# Substitutions in a minibinder for a MarR family regulator

The starting design is a 90-residue minibinder that lays its first helix along a MarR family transcriptional regulator from Cytophagales. The structures and effects described here come from computational prediction, with no binding measured.

Target sequence: MKNSEKSYFCNCLFFSSASFARNMSKLADEAFARTGWSPSYAFVMITVNRFDEGVIPSRIAKELHLTPSTVTRLLDKLEQKSMVQREADGKNSLVKPTEKSLALNDELMDSWNTLFESYKALLGEEFSGRLADQLYDASEKIKNH

Starting design: SARRRRALRRAYILLMYLQHMIVRARARAGASSSSAEGLVEALSSSERREAEREFRESGPESESELREGAEEFGFSEELLEFALALFRAR

Predicted structure:
């Protein structure tokens, strides 16, 4: 980005973080396009595929920093497409991978690695690591206010 | 075999997770630290607990599975040594 194109709000954390999130989402869309799934669904599958014995939706929400309602909507669609299956486990639903999702796993992981390498190349490894650490800490402070 | 494919999948998932963690650890450790032990020491206590949980719940069951996964999927020697240091510290 050229210096002459800075906007009035470029020093505002609210707008700069929103802009950064949009730009990162664009990189993620590009990286995951070959999987046929948008990043949100892809990362739910990646998370579920970690747990052969199943995982409850609240754990998925925690791992991905998503609300419970968002996780429910994503899981509903994935189940409709046979990428996950749900089983009753007392009051919870236990989410397990399907063979279809496991068959896609290498492609999902390759796309995640493509995203990682893309922003590492654009931002530099040291800067990207510091930024990730600082964003996590800042986000937790705001969340816990 | 199905068992072998499962072991490779578990290693891949864990190594990708640790790949993001090592970048953060390296940023904290600075340019002078390059040892696996130094990078493990740079982890926060919550990151260390998280990594130990991931190994226990969803990670490979042996060092040989971890090495095989790193080789199969082309992960760096540095990441493998970081993962092995965490595996041994369990």
């Amino acid at each position: 980005m050229k210096n002459s194109e800075k906007s009035y709000f470029c020093n505002c954390l609210f707008f700069s973080s929103a802009s950064f999130a949009r730009n990162m989402s664009k990189l993620a869309d590009e990286a995951f396009a070959r999987t046929g799934w948008s990043p949100s669904y892809a990362f739910v599958m990646i998370t579920v595929n970690r747990f052969d014995e199943g995982v409850i939706p609240s754990r998925i929400a925690k791992e991905l920093h998503l609300t419970p309602s968002t996780v429910t909507r994503l899981l509903d669609k994935l189940e409709q497409k046979s990428m996950v299956q749900r089983e009753a486990d007392g009051k919870n639903s236990l989410v397990k991978p399907t063979e279809k999702s496991l068959a896609l796993n290498d492609e999902l992981m390759d796309s995640w690695n493509t995203l990682f390498e893309s922003y590492k190349a654009l931002l530099g490894e040291e800067f990207s690591g510091r930024l990730a650490d600082q964003l996590y800490d800042a986000s937790e402070k705001i969340k816990n206010h | 075999s199905a068992r072998r494919r499962r072991a490779l999948r578990r290693a891949y998932i864990l190594l990708m997770y640790l790949q993001h963690m090592i970048v953060r650890a390296r940023a904290r450790a600075g340019a002078s630290s390059s040892s696996a032990e130094g990078l493990v020491e740079a982890l926060s206590s919550s990151e260390r607990r998280e990594a130990e949980r991931e190994f226990r719940e969803s990670g490979p069951e042996s060092e040989s599975e971890l090495r095989e996964g790193a080789e199969e999927f082309g992960f760096s020697e540095e990441l493998l040594e970081f993962a092995l240091a965490l595996f041994r510290a369990r």

At one end of helix 1, binder R6 and R9 form salt bridges with target D52. In the middle, binder Y12, I13, M16, Q19 and H20 cover a surface built around target M109, W112 and F116. Farther along, binder V23 through R28 meet the target between F116 and D133. Binder helix 3 faces a charged patch made of target R50, R59 and E63.

Each mutant is built on, and compared with, the baseline: the best design so far.

## Y12F+H20Q

Would Y12F+H20Q hurt how the binder sticks in the model?

Prediction: Yes, it is expected to hurt.

In the baseline, binder Y12 rests on target M109 and hydrogen bonds to D110. Binder H20 lies against target W112 and F116 and hydrogen bonds to Y119. The mutant gives up a hydroxyl and an imidazole ring, and the model cannot place it reliably. Either loss could matter. The baseline stays.

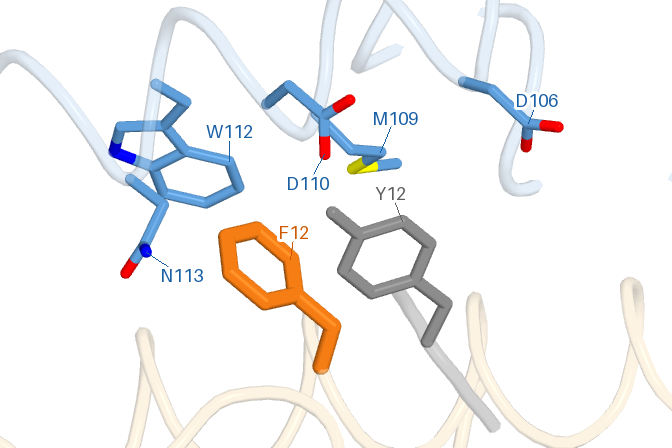
Y12F near target M109 and D110, with the old side chain gray, the new one orange and target residues blue. Only one of the repeated predictions is pictured each time, with dashes for its possible hydrogen bonds; the text counts only contacts that most of the models share.

## Y17L+Q19M

Does Y17L+Q19M disrupt the modelled association?

Prediction: No, association is essentially unaffected.

Binder Y17 has no consistent target contact, whereas L17 reaches target W112. Binder M19 still touches target F116 but lacks the hydrogen bond from Q19 to target N113. The gain and loss may cancel, or both may be minor. Neither substitution is kept.

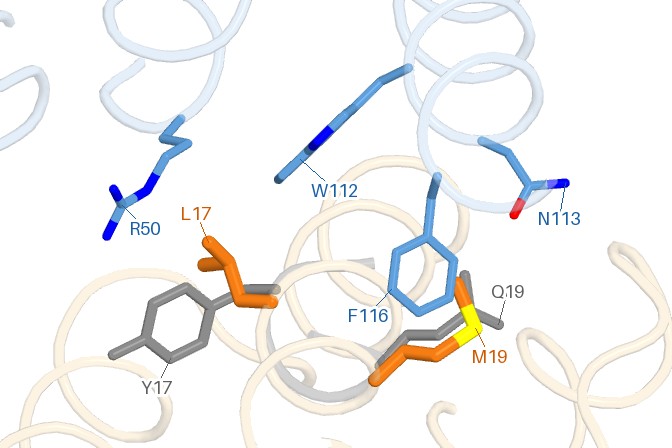
Y17L+Q19M with target W112, N113 and F116.

## H20T+R26H

Does H20T+R26H raise predicted binding?

Prediction: It doesn't; it lowers it.

Threonine is probably too short to replace binder H20 against target W112, F116 and Y119. Histidine, usually uncharged, is a poor substitute for binder R26 in its salt bridge with target E125. No dependable pose emerges, and the two effects cannot be separated. The pair is dropped.

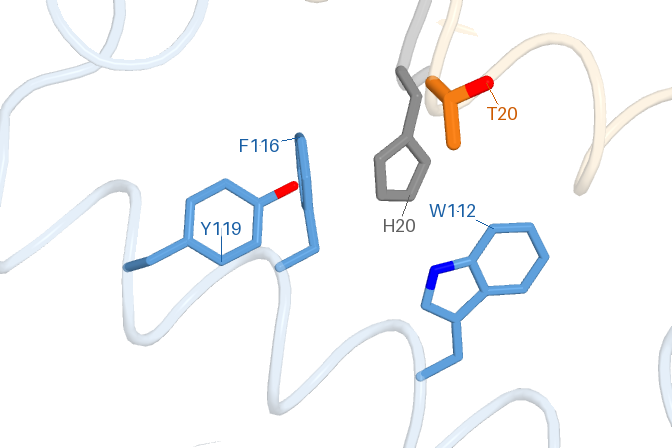
H20T beside target W112, F116 and Y119.

## E54Q

What happens to computed binding if we go with E54Q?

Prediction: It improves.

Binder E54, on helix 3, forms a salt bridge with target R50 but also sits near the negative charge of target E63. Glutamine has nearly the same shape, carries no charge and hydrogen bonds to R50. Relief from repulsion apparently outweighs the lost salt bridge. E54Q joins the baseline.

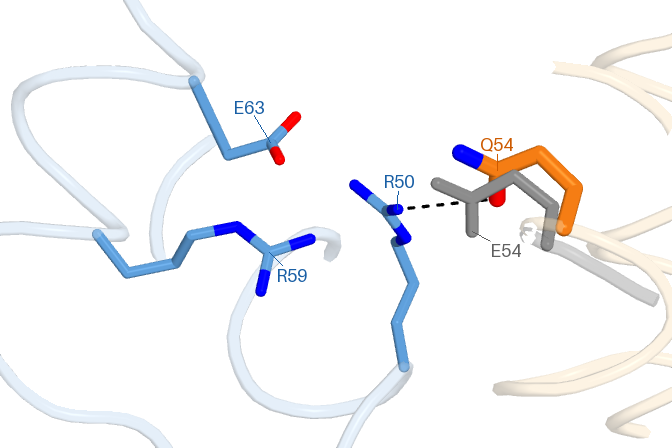
E54Q among target R50, R59 and E63.

## Q19R

Is Q19R bad news for predicted binding?

Prediction: Yes, very bad news.

Binder Q19 hydrogen bonds to target N113 and leans on F116. With arginine there, the binder has no convincing placement. The earlier methionine mutant loses that hydrogen bond and holds its ground, so arginine's charge or length is the likelier problem. Q19 stays.

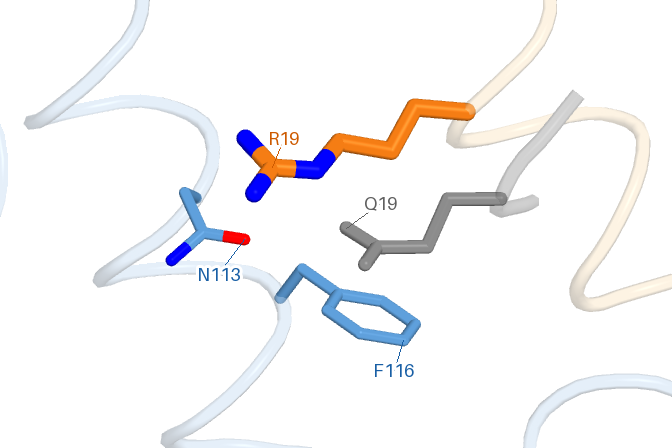
Q19R next to target N113 and F116.

## R6H+R24E

Does R6H+R24E do anything to modelled binding at all?

Prediction: Yes, it weakens it greatly.

In the current baseline, binder R6 pairs with target D52, while binder R24 lies against target A132 and forms a salt bridge with D133. The mutant removes both positive charges and would put an acid near D133. Its pose is uncertain, plausibly because both ends of the helix lose favorable charge pairs. Both arginines stay.

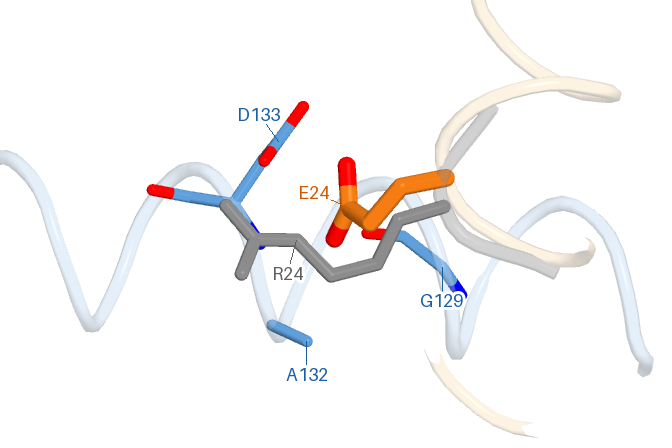
R24E laid onto the baseline pose, with target G129, A132 and D133.

## M16W

Would M16W hurt the binder's predicted grip?

Prediction: Yes, it is expected to hurt badly.

Binder M16 fits against target M109, W112 and N113. Tryptophan is much larger and less flexible, and the model finds no trustworthy arrangement for the complex. There is probably too little room for its double ring. M16W is discarded.

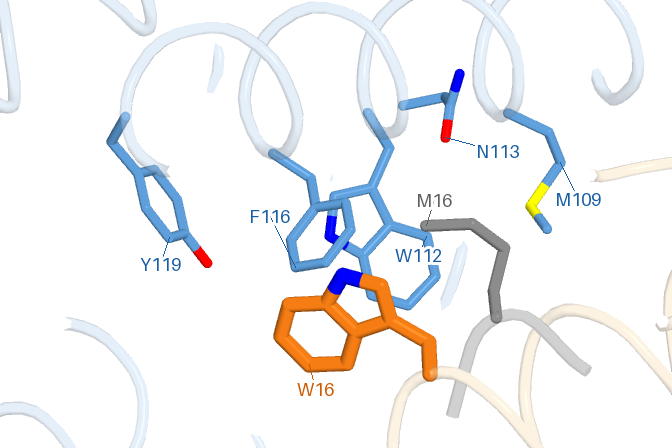
M16W with target M109, W112, N113 and F116.

## S58A

Does S58A disrupt the computed association?

Prediction: No, it stays about the same.

Binder position 58 lies in a loop and touches target R50 as either serine or alanine, so the hydroxyl seems dispensable here. Elsewhere, binder R6 gains a salt bridge with target E53 and binder E57 meets target F51, without a net benefit. The baseline keeps S58.

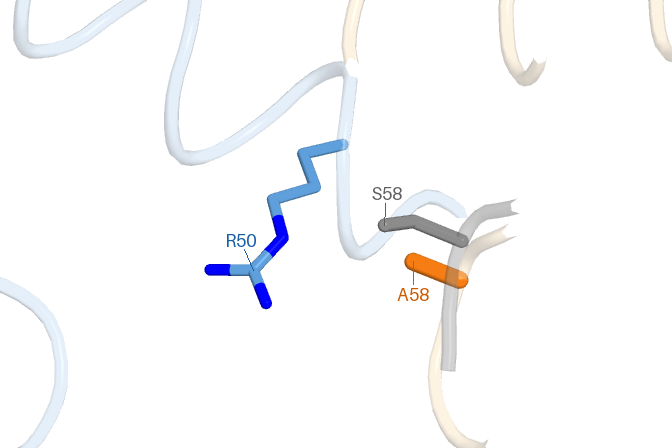
S58A beside target R50.

## A27L

Does A27L raise modelled binding?

Prediction: It doesn't; it lowers it sharply.

Binder A27 nestles against target G129 and R130. Because glycine has no side chain, a small partner can come very close to the target helix. Leucine probably prevents that approach, and the mutant has no reliable pose. A27 stays.

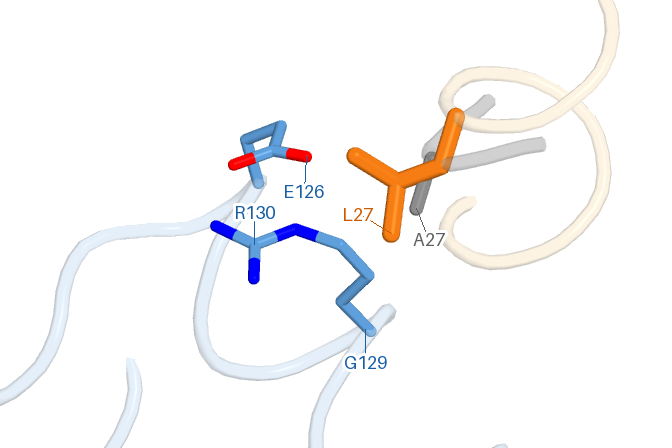
A27L laid onto the baseline pose, near target E126, G129 and R130.

## Y12F

What happens to predicted binding with Y12F alone?

Prediction: It gets much weaker.

Phenylalanine keeps the ring that binder Y12 sets against target M109, but lacks the hydroxyl that bonds to target D110. This small change leaves the model unsure where the binder sits, suggesting that position 12 needs a polar group for the aspartate. It could also account for the Y12F+H20Q result, leaving the effect of H20Q unknown. Y12F is not kept.

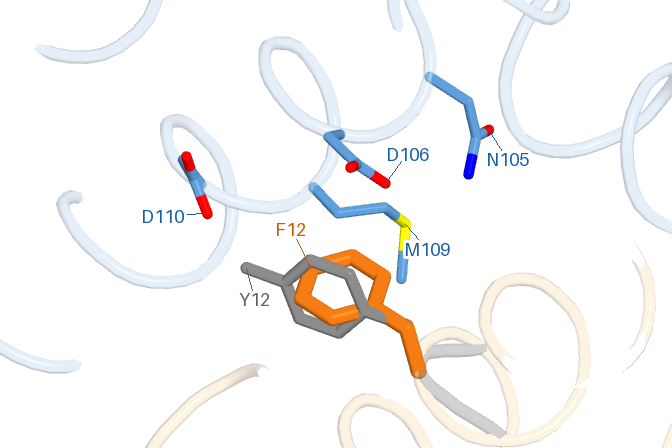
Y12F laid onto the baseline pose, with target D106, M109 and D110.

## A27E

Is A27E bad news for computed binding?

Prediction: Yes, the news is very bad.

Glutamate might in principle pair with target R130, but it must occupy the spot where binder A27 meets target G129. No credible pose results. Since a nonpolar and a charged replacement both fare so poorly, size is the simplest explanation. Alanine remains.

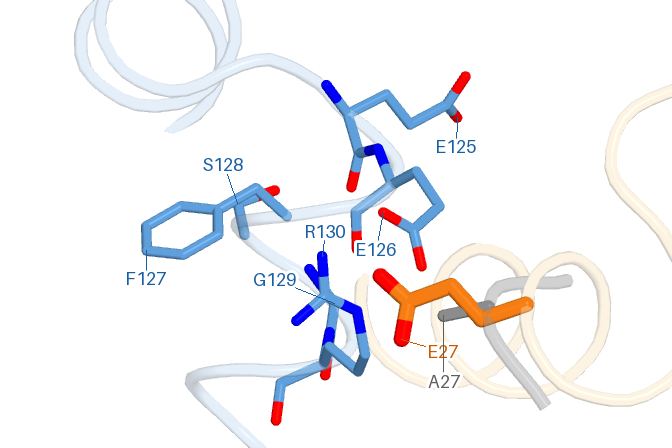
A27E laid onto the baseline pose, along target E125 through R130.

## Q54Y+S58E

Does Q54Y+S58E do anything to predicted binding?

Prediction: Yes, it weakens it severely.

Binder Q54 hydrogen bonds to target R50, and binder S58 touches the same arginine. The mutant enlarges both side chains and adds a negative charge, and its placement becomes uncertain. Crowding around R50 is possible, but the contacts do not show which substitution is responsible. Both are dropped.

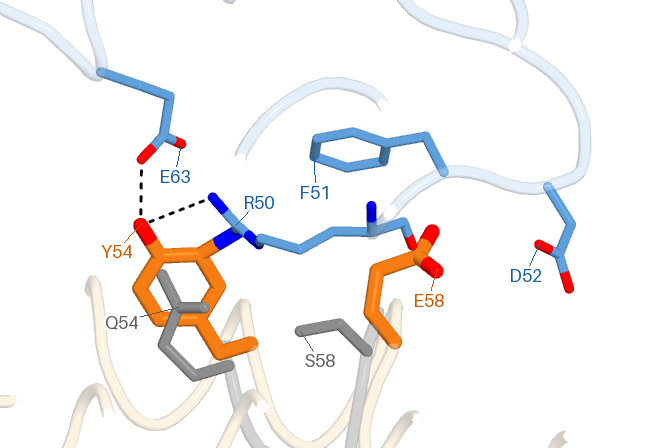
Q54Y+S58E near target R50, F51, D52 and E63.

## Y12R+M16A

Would Y12R+M16A hurt how the binder sticks in the model?

Prediction: No, it should help.

Binder R12 keeps tyrosine's contact with target M109 and replaces the hydrogen bond to D110 with salt bridges to both D106 and D110. It also hydrogen bonds to the backbone of D106. Binder A16 touches only target W112, giving up M109 and N113, and binder Q19 loses its hydrogen bond to target N113.

Arginine suits this acidic patch, and the smaller residue at 16 may help the helix settle, though neither is tested alone. Both enter the baseline.

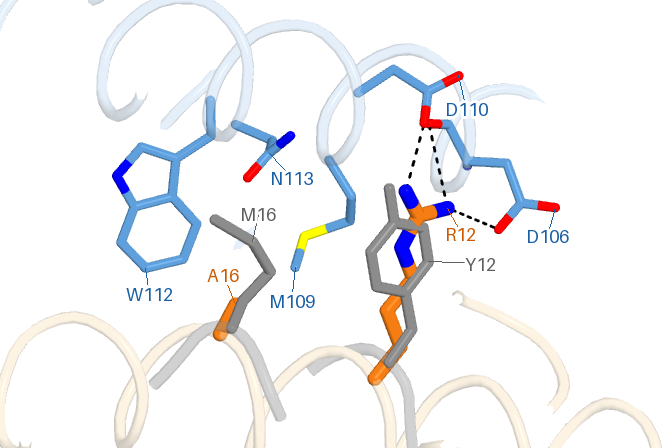
Y12R+M16A with target D106, M109, D110 and W112.

## Y17G+V23F

Does Y17G+V23F disrupt the modelled association?

Prediction: No, association is promoted.

Binder position 17 only grazes target W112, before and after. Binder V23 touches target F116 and E125, and F23 extends that reach to K120, S128 and G129. Binder R24 gains contact with target Y136, binder R28 settles against target D133, and binder R6 pairs with target E53. Hydrogen bonds from binder H20 to target W112 and from binder Q54 to target R50 disappear.

The ring plausibly fills space that valine leaves open, but the improvement belongs to the pair. Both are carried forward.

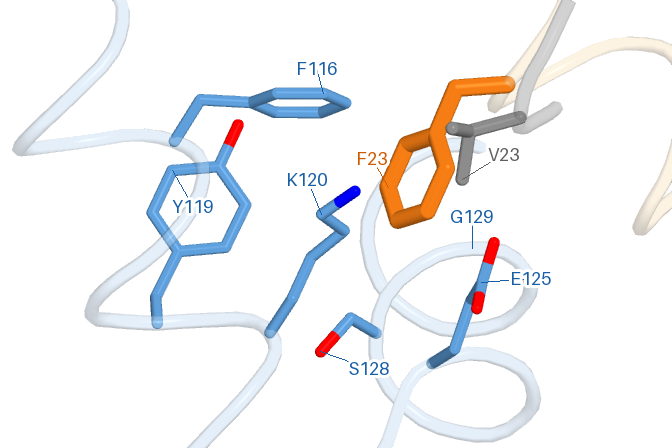
V23F among target F116, K120, E125, S128 and G129.

## A16F

Does A16F raise computed binding?

Prediction: It doesn't; it lowers it.

Binder A16 touches only target W112, whereas F16 also reaches M109, N113 and F116. The wider contact does not explain the decline. Together with M16W, the result suggests that a bulky ring here keeps the helix from seating well. A16 stays.

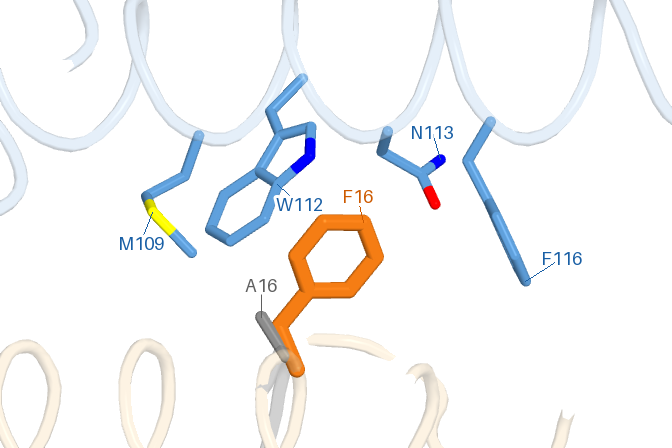
A16F against target M109, W112, N113 and F116.

## Q54E+E61R

What happens to predicted binding if we go with Q54E+E61R?

Prediction: It gets weaker.

Binder Q54 now only brushes target R50. Glutamate restores the salt bridge, along with the repulsion from target E63. Binder loop position 61 has no lasting target contact in either form. Salt bridges from binder R6 to target E53 and from binder R24 to target D133 are lost. The result agrees with E54Q, although E61R may contribute. The baseline is unchanged.

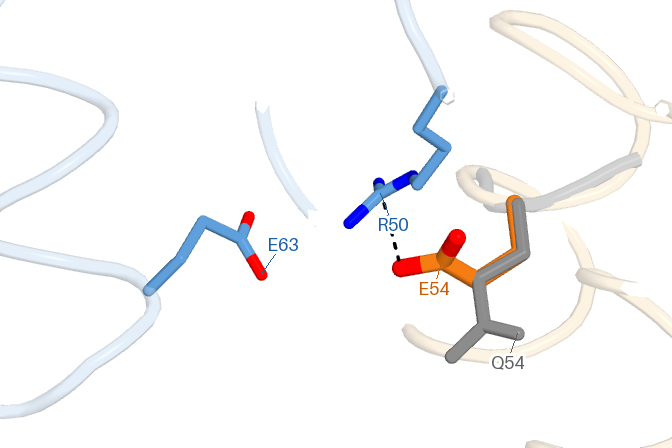
Q54E with target R50 and E63.

## The best design

The best design carries Y12R+M16A+Y17G+V23F+E54Q. It has a confidently modelled interface and is predicted to bind far better than the starting design.

Final sequence: SARRRRALRRARILLAGLQHMIFRARARAGASSSSAEGLVEALSSSERREAERQFRESGPESESELREGAEEFGFSEELLEFALALFRAR

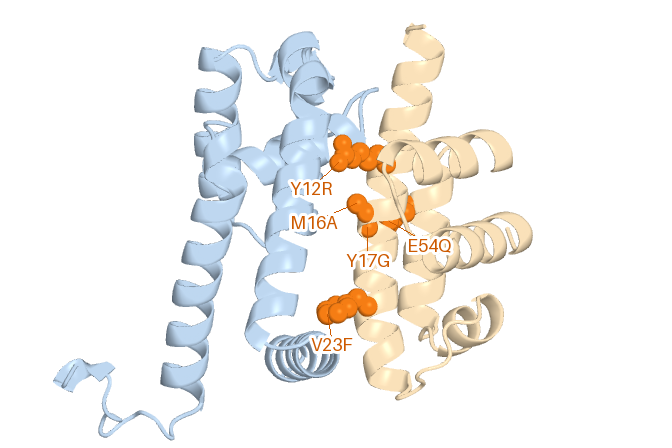
The whole final complex, with the target pale blue, the binder pale orange and side chains that differ from the start as orange spheres.

## What this target wants

The predictions favor a long helix with positive charges near both ends of its contact face. Binder R6, R9 and R10 meet target D52, with R6 also reaching E53, while binder R24 and R28 meet target D133. Binder position 12 appears to need a polar partner for target D110, and the best design's arginine engages D106 too.

In the middle, the favored design sets binder I13 against target M109, a small A16 against W112, and uncharged Q19 and H20 against F116. It has a large aromatic side chain at binder position 23 and a tiny one at 27, opposite target G129. On helix 3, binder E57 pairs with target R50 and R59, while position 54 does best as neutral glutamine.

The predictions argue against phenylalanine at binder position 12, bulky rings at 16, arginine at 19, larger side chains at 27 and an acid at 54. Replacing binder R6, H20, R24 or R26 also looks risky, though that evidence comes only from paired substitutions.